Replacements in a minibinder against a molybdopterin synthase subunit

The target was the molybdopterin synthase sulfur carrier subunit from Marichromatium.

Target sequence: MIHVRYFASLRERIGHDEEHIELPAGVDTLGALVTHLSARGAPWREALAATPRLMMARNQTLARAETEISDGDEIGLFPPVTGG

Starting binder sequence: SKREAFKRLVKILRSAIEKYEEGEIDREELAKMLINMMKELRYYPFPKEELEEELKSILQSKEFKEAADDPEAFEKLLSRVKKLIDELEKELQ

This is the structural model for those sequences.
Amino acid sequence: MIHVRYFASLRERIGHDEEHIELPAGVDTLGALVTHLSARGAPWREALAATPRLMMARNQTLARAETEISDGDEIGLFPPVTGG
Amino acid sequence: SKREAFKRLVKILRSAIEKYEEGEIDREELAKMLINMMKELRYYPFPKEELEEELKSILQSKEFKEAADDPEAFEKLLSRVKKLIDELEKELQ
């Protein structure tokens, strides 16, 4: 299983601050994970709509969508940085 | 728990700064990340009132407002953020 934490407005929009999920077959990167979560529908789809611009962390290290993930990982998700 | 999430956020902040220092992300990218992540720190219960007051001061500062556009403001902000992170890491152990 992996541990997902939602930060900032993602936490508010999704209504949870964290969850444990079983990693589906074929979901082996952060980008694939975000796509999988978005496929749940609302509120995940709307909250994660700017997927390429999300800030992401794997095991407390800033990471990118191409980063590989595996069982036991902790994933942090933040809303996209906008209007910077 | 909120305390564990707080510890994780502080470590992620440290990681972002380290990637900037190693040249993996640039100044403007880090500045934008800091703006987002420093605002998120307000959500968590601070271990000391002095540290919470420093966060509030940073969020209202000229260097925070200008960091994305002004390298000098960025350097001032970065110095203050690193000091705050150092103290939070000590207190959240």

All structures and binding outcomes here were predicted by computer, and none was measured in an experiment.

1. Predicted binding after the binder replacement Glu4→Ser was improved over the starting design. In the binder's first helix, Glu4 had only grazed target Arg5, whereas serine formed a hydrogen bond to it. A short polar side chain apparently suited this spot better than a longer acidic one, despite arginine's positive charge. This mutant became the template, meaning the best design so far, on which the next mutant was built.

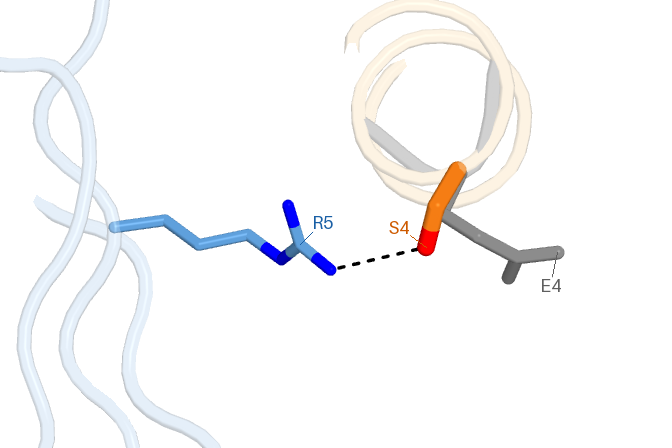
Glu4→Ser beside target Arg5, with the old side chain in gray, the new one in orange and target residues in blue. In every panel, a dashed line is a polar contact in that particular model; the text counts only contacts that most of the models share.

2. The Lys32→Ala mutant's predicted grip was looser than the template's. Lys32, in the second helix, had rested against target Val81, which alanine scarcely reached. The replacement removed a positive charge near target Arg53, but the packing of lysine's long carbon chain seems to have mattered more. Lys32 stayed.

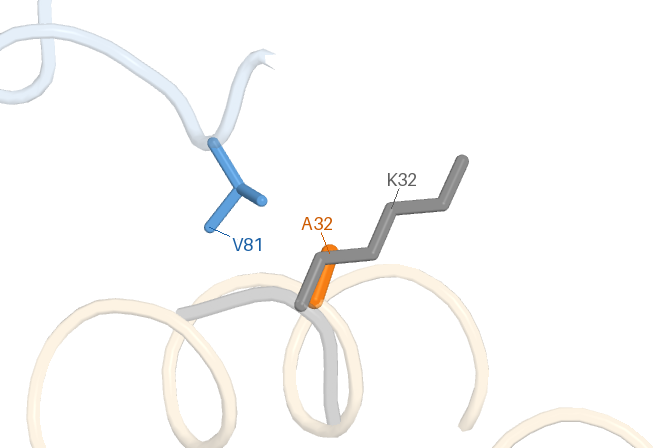
Lys32→Ala with target Val81.

3. The Arg8→Ser mutant was expected to bind more tightly than the template. Arg8, in the first helix, had lain against target Gln60 and formed a salt bridge with target Glu74, but it also sat near the like charge of target Arg5. Serine held Glu74 through a hydrogen bond, and binder Ala5 now settled against Arg5. Relief from repulsion probably outweighed the lost salt bridge. Ser8 was carried forward.

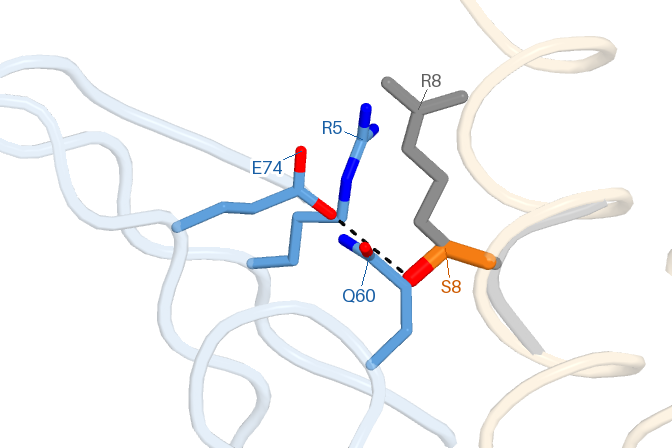
Arg8→Ser with target Arg5, Gln60 and Glu74.

4. Modelled binding after Tyr44→Ala was sharply reduced. Tyr44, in the loop after the second helix, had only brushed target Phe7 and Arg11, and alanine made no lasting contact. Such light contacts hardly explain so large a drop, though the ring may have supported the binder's own shape. The template kept Tyr44.

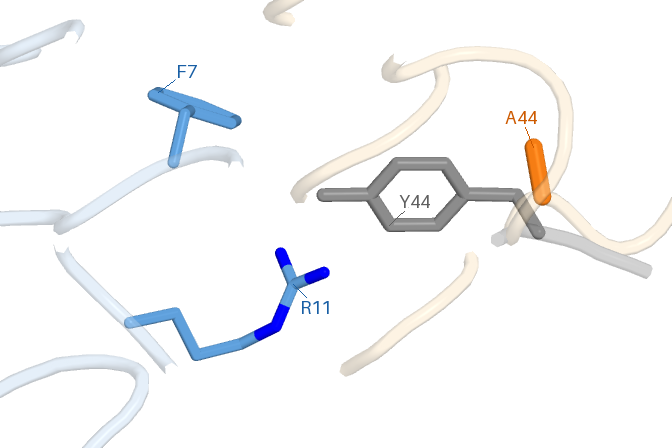
Tyr44→Ala with target Phe7 and Arg11.

5. The Met33→Ile mutant's computed grip was about as tight as before. Met33, in the second helix, had packed against target Met55 and Leu62, while the shorter, branched isoleucine retained only Met55. This greasy patch seemed to accept either hydrophobic side chain. With no clear gain, Met33 remained.

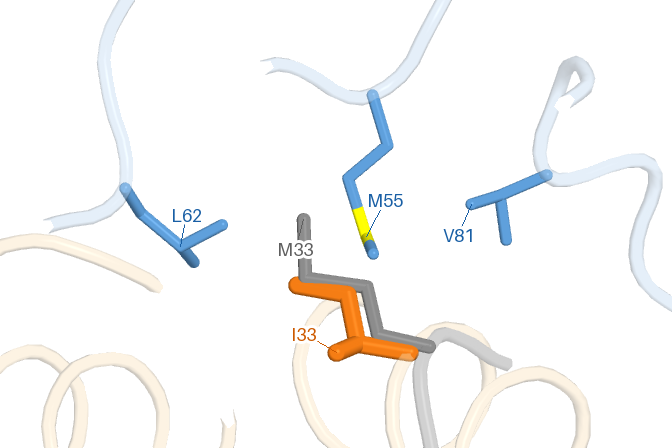
Met33→Ile with target Met55, Leu62 and Val81.

6. The Tyr43→His mutant was predicted to bind about as well as the template. At the end of the second helix, histidine lay against target Arg11 as tyrosine had, suggesting that either flat ring could serve. A hydrogen bond from the backbone of binder Ser1 to target Glu18 disappeared without evident cost. Tyr43 was retained.

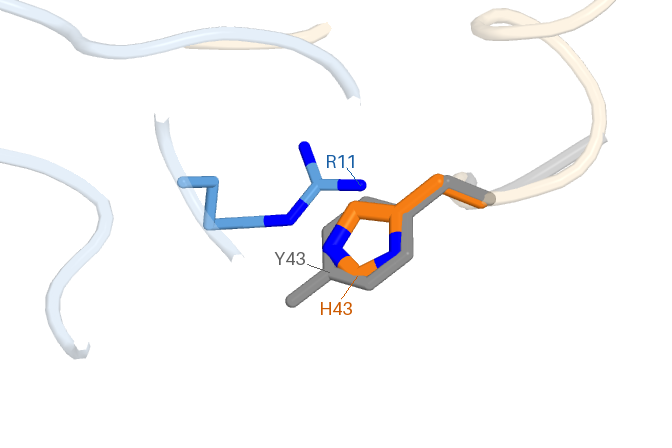
Tyr43→His with target Arg11.

7. Predicted binding after Ser4→Val, Lys11→Arg, Lys19→Arg and Asn36→Arg together was greatly reduced. Valine could not keep serine's hydrogen bond to target Arg5. The arginines at binder positions 11, 19 and 36 gained hydrogen bonds to target Gln60, the backbone of target Leu62 and the backbone of target Pro79, respectively. Elsewhere, binder Ser1 lost target Glu18, and binder Met37 came away from target Phe78. New hydrogen bonds thus did not guarantee a better design, although no single replacement could be blamed. None was kept.

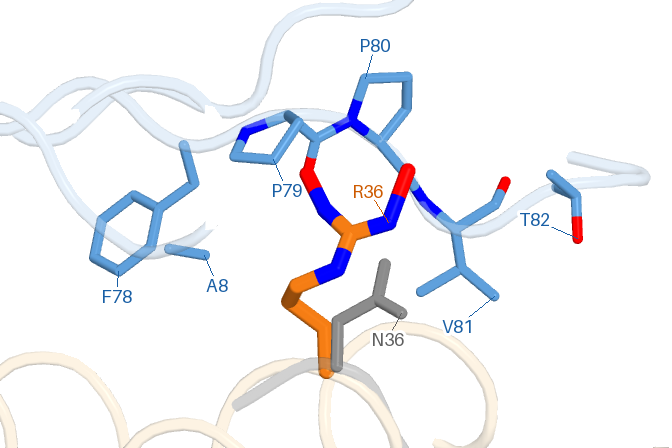
Asn36→Arg with target residues including Phe78, Pro79 and Val81.

8. The Tyr43→Gln mutant's modelled grip was looser than before. Glutamine made only glancing contact with target Arg11, against which tyrosine had packed. Since histidine had been tolerated, the likely preference was for a ring, whose flat face can lie along an arginine side chain. Tyr43 again stayed.

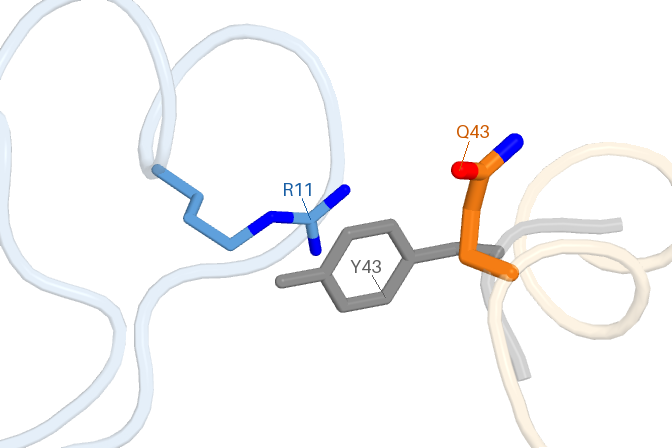
Tyr43→Gln with target Arg11.

9. The Leu9→Tyr mutant was expected to bind much less tightly than the template. Both residues packed from the first helix onto target Phe7 and Phe78, and binder Ile12 now reached Phe7 too. However, binder Ala5, Lys32 and Glu40 lost their packing against target Arg5, Val81 and Phe7, respectively. The larger, more polar tyrosine may have wedged the surrounding interface out of place. Leu9 was kept.

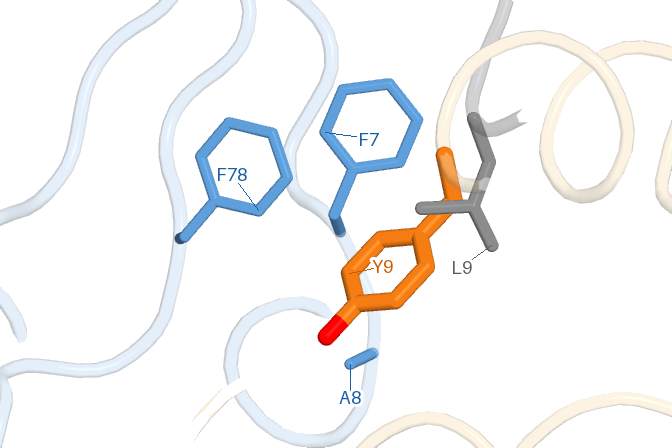
Leu9→Tyr with target Phe7, Ala8 and Phe78.

10. Computed binding after Ser4→Gln, Ala5→Glu, Lys11→Ser and Lys32→Tyr fell steeply. Glu5 formed a salt bridge with target Arg5, but Gln4 lost the hydrogen bond to that residue, and Ser11 hardly reached target Gln60. Tyr32 lay along target Val81, Thr82 and Gly83, without lysine's hydrogen bond to the Gly83 backbone. Binder Ser1, Ser8 and Tyr43 also lost their respective partners, target Glu18, Glu74 and Arg11. These scattered losses probably outweighed the salt bridge, and the whole set was dropped.

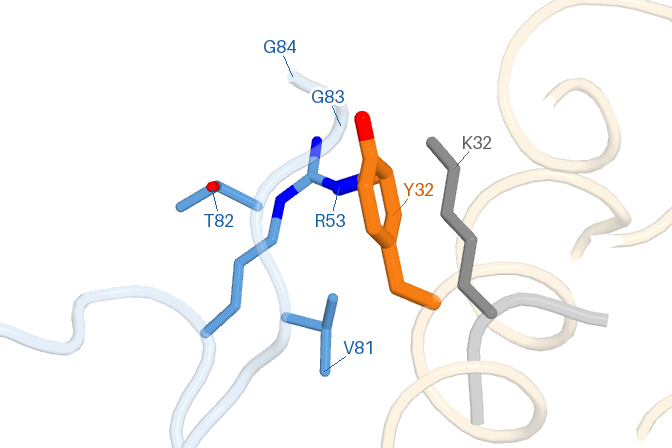
Lys32→Tyr with target residues including Val81, Thr82 and Gly83.

11. The Ile25→Val mutant's predicted grip was essentially unchanged. In the loop between the first two helices, isoleucine had no persistent target contact, and valine only skimmed target Leu62. A conservative swap at the edge of the interface apparently mattered little, and Ile25 remained.

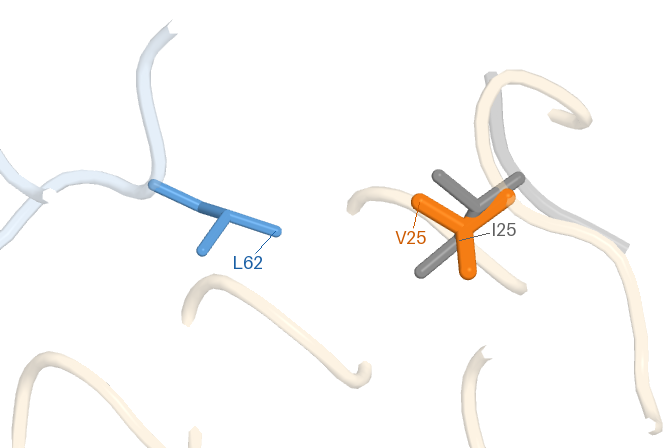
Ile25→Val with target Leu62.

12. The mutant combining Ser15→Asn, Glu29→Met, Asn36→Ser and Ala68→Gln was expected to bind more tightly than the template. Asn15, in the first helix, preserved serine's packing on target Thr61 and its hydrogen bond to the backbone of target Leu62. Met29 gained a faint contact with target Val81, which Ser36 touched as lightly as asparagine had. Position 68, in the fourth helix, had no stable target contact either way. These small differences neither explained the gain nor singled out a replacement. All four entered the template.

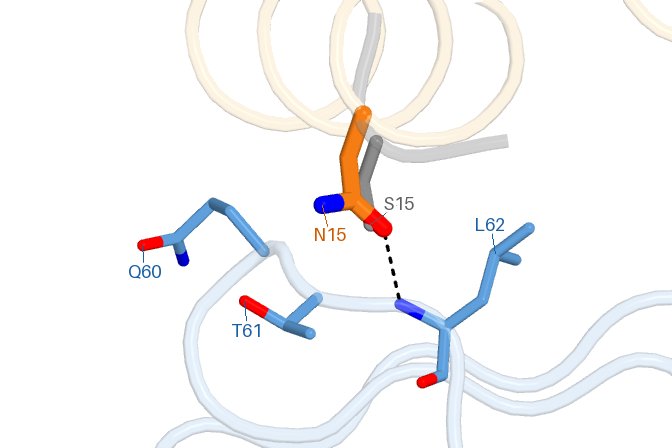
Ser15→Asn with target Gln60, Thr61 and Leu62.

13. Predicted binding after Ile12→Lys was severely reduced, and the mutant could not be placed reliably on the target. Ile12, midway along the first helix, had nestled against target Ala57, Gln60 and Phe78. Burying a charge in this largely nonpolar site would be costly, which probably explains the result. Ile12 stayed.

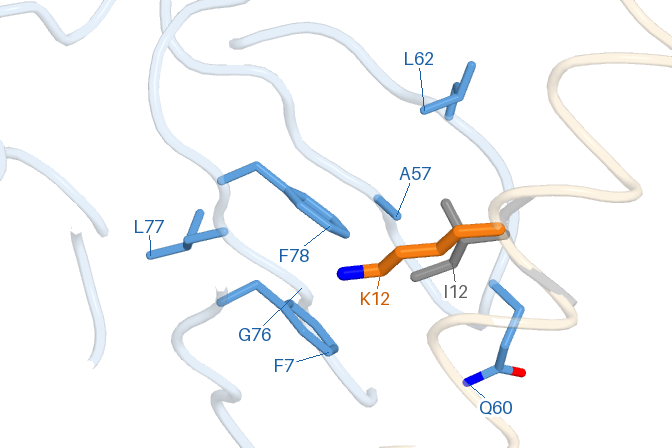
Ile12→Lys, laid onto the template's pose, with target residues including Ala57, Gln60 and Phe78.

14. The Ala5→Tyr mutant's modelled grip was far looser than before. Alanine had packed only against target Arg5. Tyrosine also reached target Phe7, Asp17 and Glu18, and hydrogen-bonded to the Asp17 backbone. Meanwhile, binder Ser1 and Ser8 lost their hydrogen bonds to target Glu18 and Glu74, and binder Met37 left target Met55. The ring seemingly won its contacts by displacing the first helix, and Ala5 was retained.

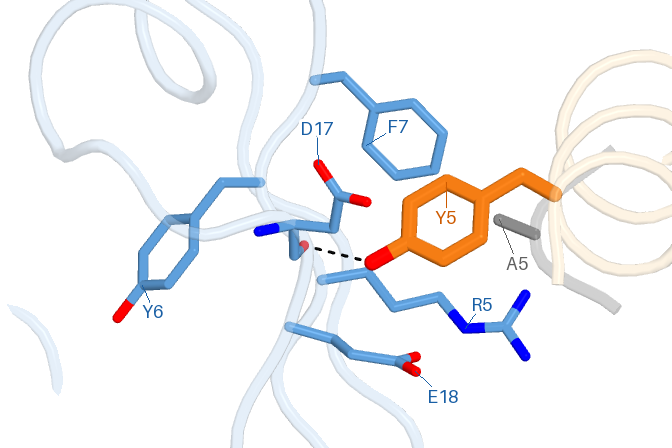
Ala5→Tyr with target residues including Arg5, Phe7, Asp17 and Glu18.

15. The mutant with Ala5→Gln, Asn15→Trp, Ser36→Tyr and Tyr44→Met was predicted to bind far less tightly than the template. No dependable binding arrangement emerged, so its new contacts could not be read. Larger side chains at positions 5, 15 and 36 may have crowded target Arg5, Thr61 and Val81, and the ring at position 44 was gone too. Their effects could not be separated, and the template was unchanged.

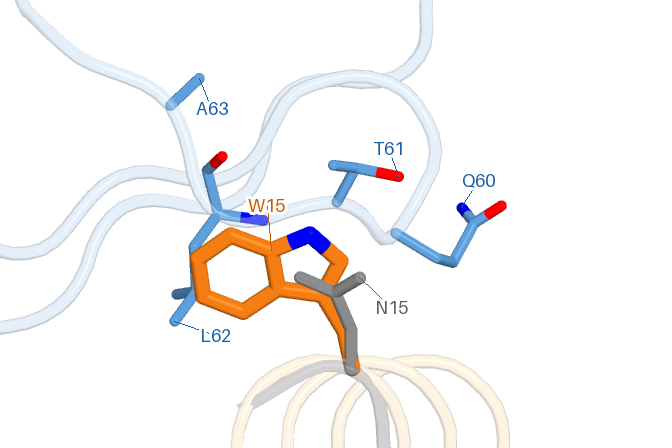
Asn15→Trp, laid onto the template's pose, with target Gln60, Thr61, Leu62 and Ala63.

16. Computed binding after Ala5→Val was greatly reduced. Valine kept the contact with target Arg5 and added target Phe7, while binder Ala16 met target Leu62. Yet binder Ser1, Ser4 and Ser8 all lost their hydrogen bonds, to target Glu18, Arg5 and Glu74. As with tyrosine, extra bulk appeared to shift the helix away from its polar partners, even though valine is only modestly larger than alanine. Ala5 stayed.

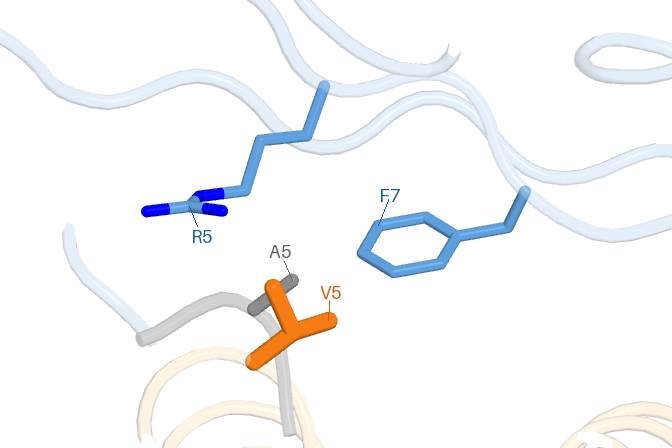
Ala5→Val with target Arg5 and Phe7.

17. The Ser4→Trp mutant's predicted grip was much looser than before. Tryptophan gave up the hydrogen bond to target Arg5 and made only slight contact in return. Glutamate, valine and glutamine had also failed to form that bond, suggesting that the position called for serine's small size and hydroxyl group. Ser4 was kept.

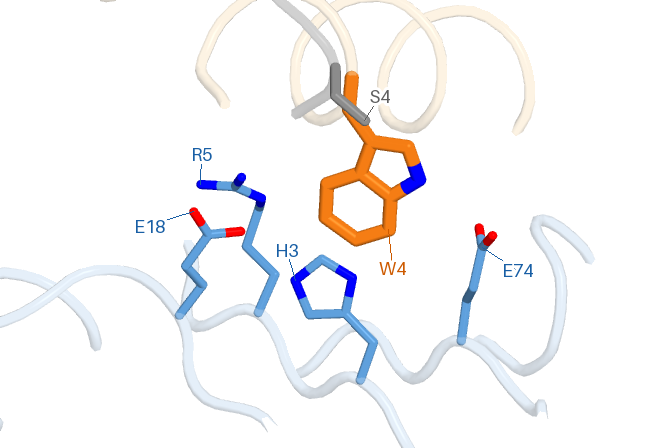
Ser4→Trp with target His3, Arg5, Glu18 and Glu74.

18. The mutant with Leu9→Phe, Asn15→His, Met33→Leu and Tyr44→Gly was expected to bind far less tightly than the template, and its position on the target was uncertain. A ring at position 9, facing target Phe7 and Phe78, and removal of the ring at position 44 both echoed earlier costly replacements. Leucine at position 33 looked milder, given the tolerance for isoleucine, but this mutant isolated no cause. None of the four was adopted.

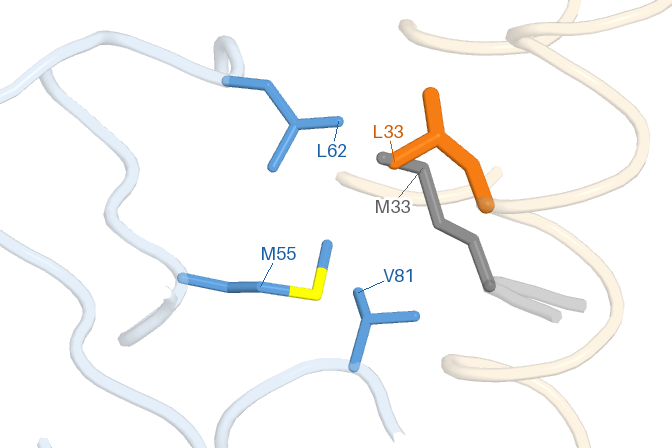
Met33→Leu with target Met55, Leu62 and Val81.

19. Modelled binding after Asn15→Val was sharply reduced, with no trustworthy placement on the target. Asparagine, like serine before it, had packed on target Thr61 and hydrogen-bonded to the backbone of target Leu62. Valine's branched, nonpolar side chain cannot make such a bond and may have left that backbone without a partner. Asn15 remained.

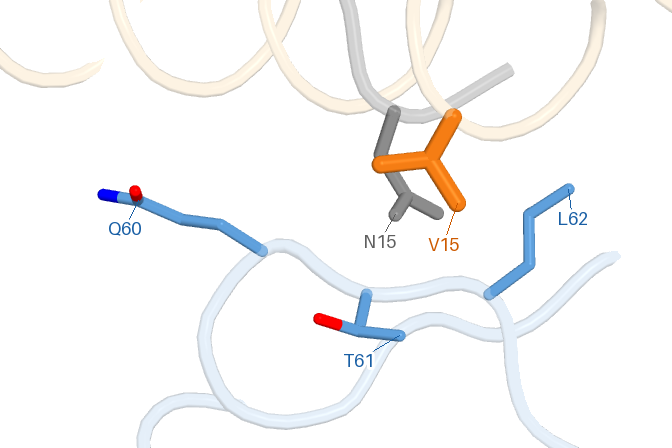
Asn15→Val with target Gln60, Thr61 and Leu62.

The best design overall was mutant 12, which carried Glu4→Ser, Arg8→Ser, Ser15→Asn, Glu29→Met, Asn36→Ser and Ala68→Gln. It was predicted to bind far better than the starting design, with a confidently modelled interface.

Final binder sequence: SKRSAFKSLVKILRNAIEKYEEGEIDREMLAKMLISMMKELRYYPFPKEELEEELKSILQSKEFKEAQDDPEAFEKLLSRVKKLIDELEKELQ

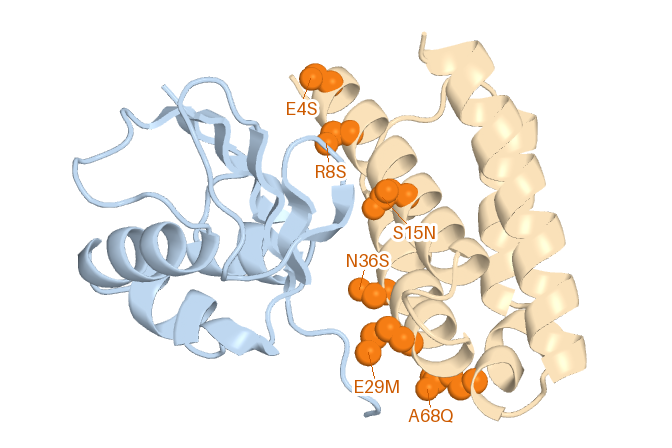
The whole final complex, with the target in pale blue, the binder in pale orange and the side chains that differ from the start as orange spheres.

The predictions favored a binder whose first two helices laid a hydrophobic center on the target: Leu9 against target Phe7 and Phe78, Ile12 against target Ala57, Gln60 and Phe78, and Met33 and Met37 against target Met55. Isoleucine also served at position 33. Near target Arg5 and Glu74, they favored small side chains, with hydrogen-bonding serines at binder positions 4 and 8 and alanine at 5. Position 15 did best with a compact polar residue able to bond to the target Leu62 backbone.

Around this center, the models preferred lysine's reach at binder position 32 for target Val81, a ring at 43 for target Arg11, and tyrosine at 44. Binder Glu40, never varied, bonded to the target Ala8 backbone and formed a salt bridge with target Arg11, while binder Lys11 and Lys19 rested on target Gln60 and Leu62.

The predictions argued against extra bulk at binder positions 4, 5 and 9, a positive charge at 8 or 12, valine at 15, and trimming 32 or 44 to alanine. They also gave no reward for new contacts that came at the expense of those already in place.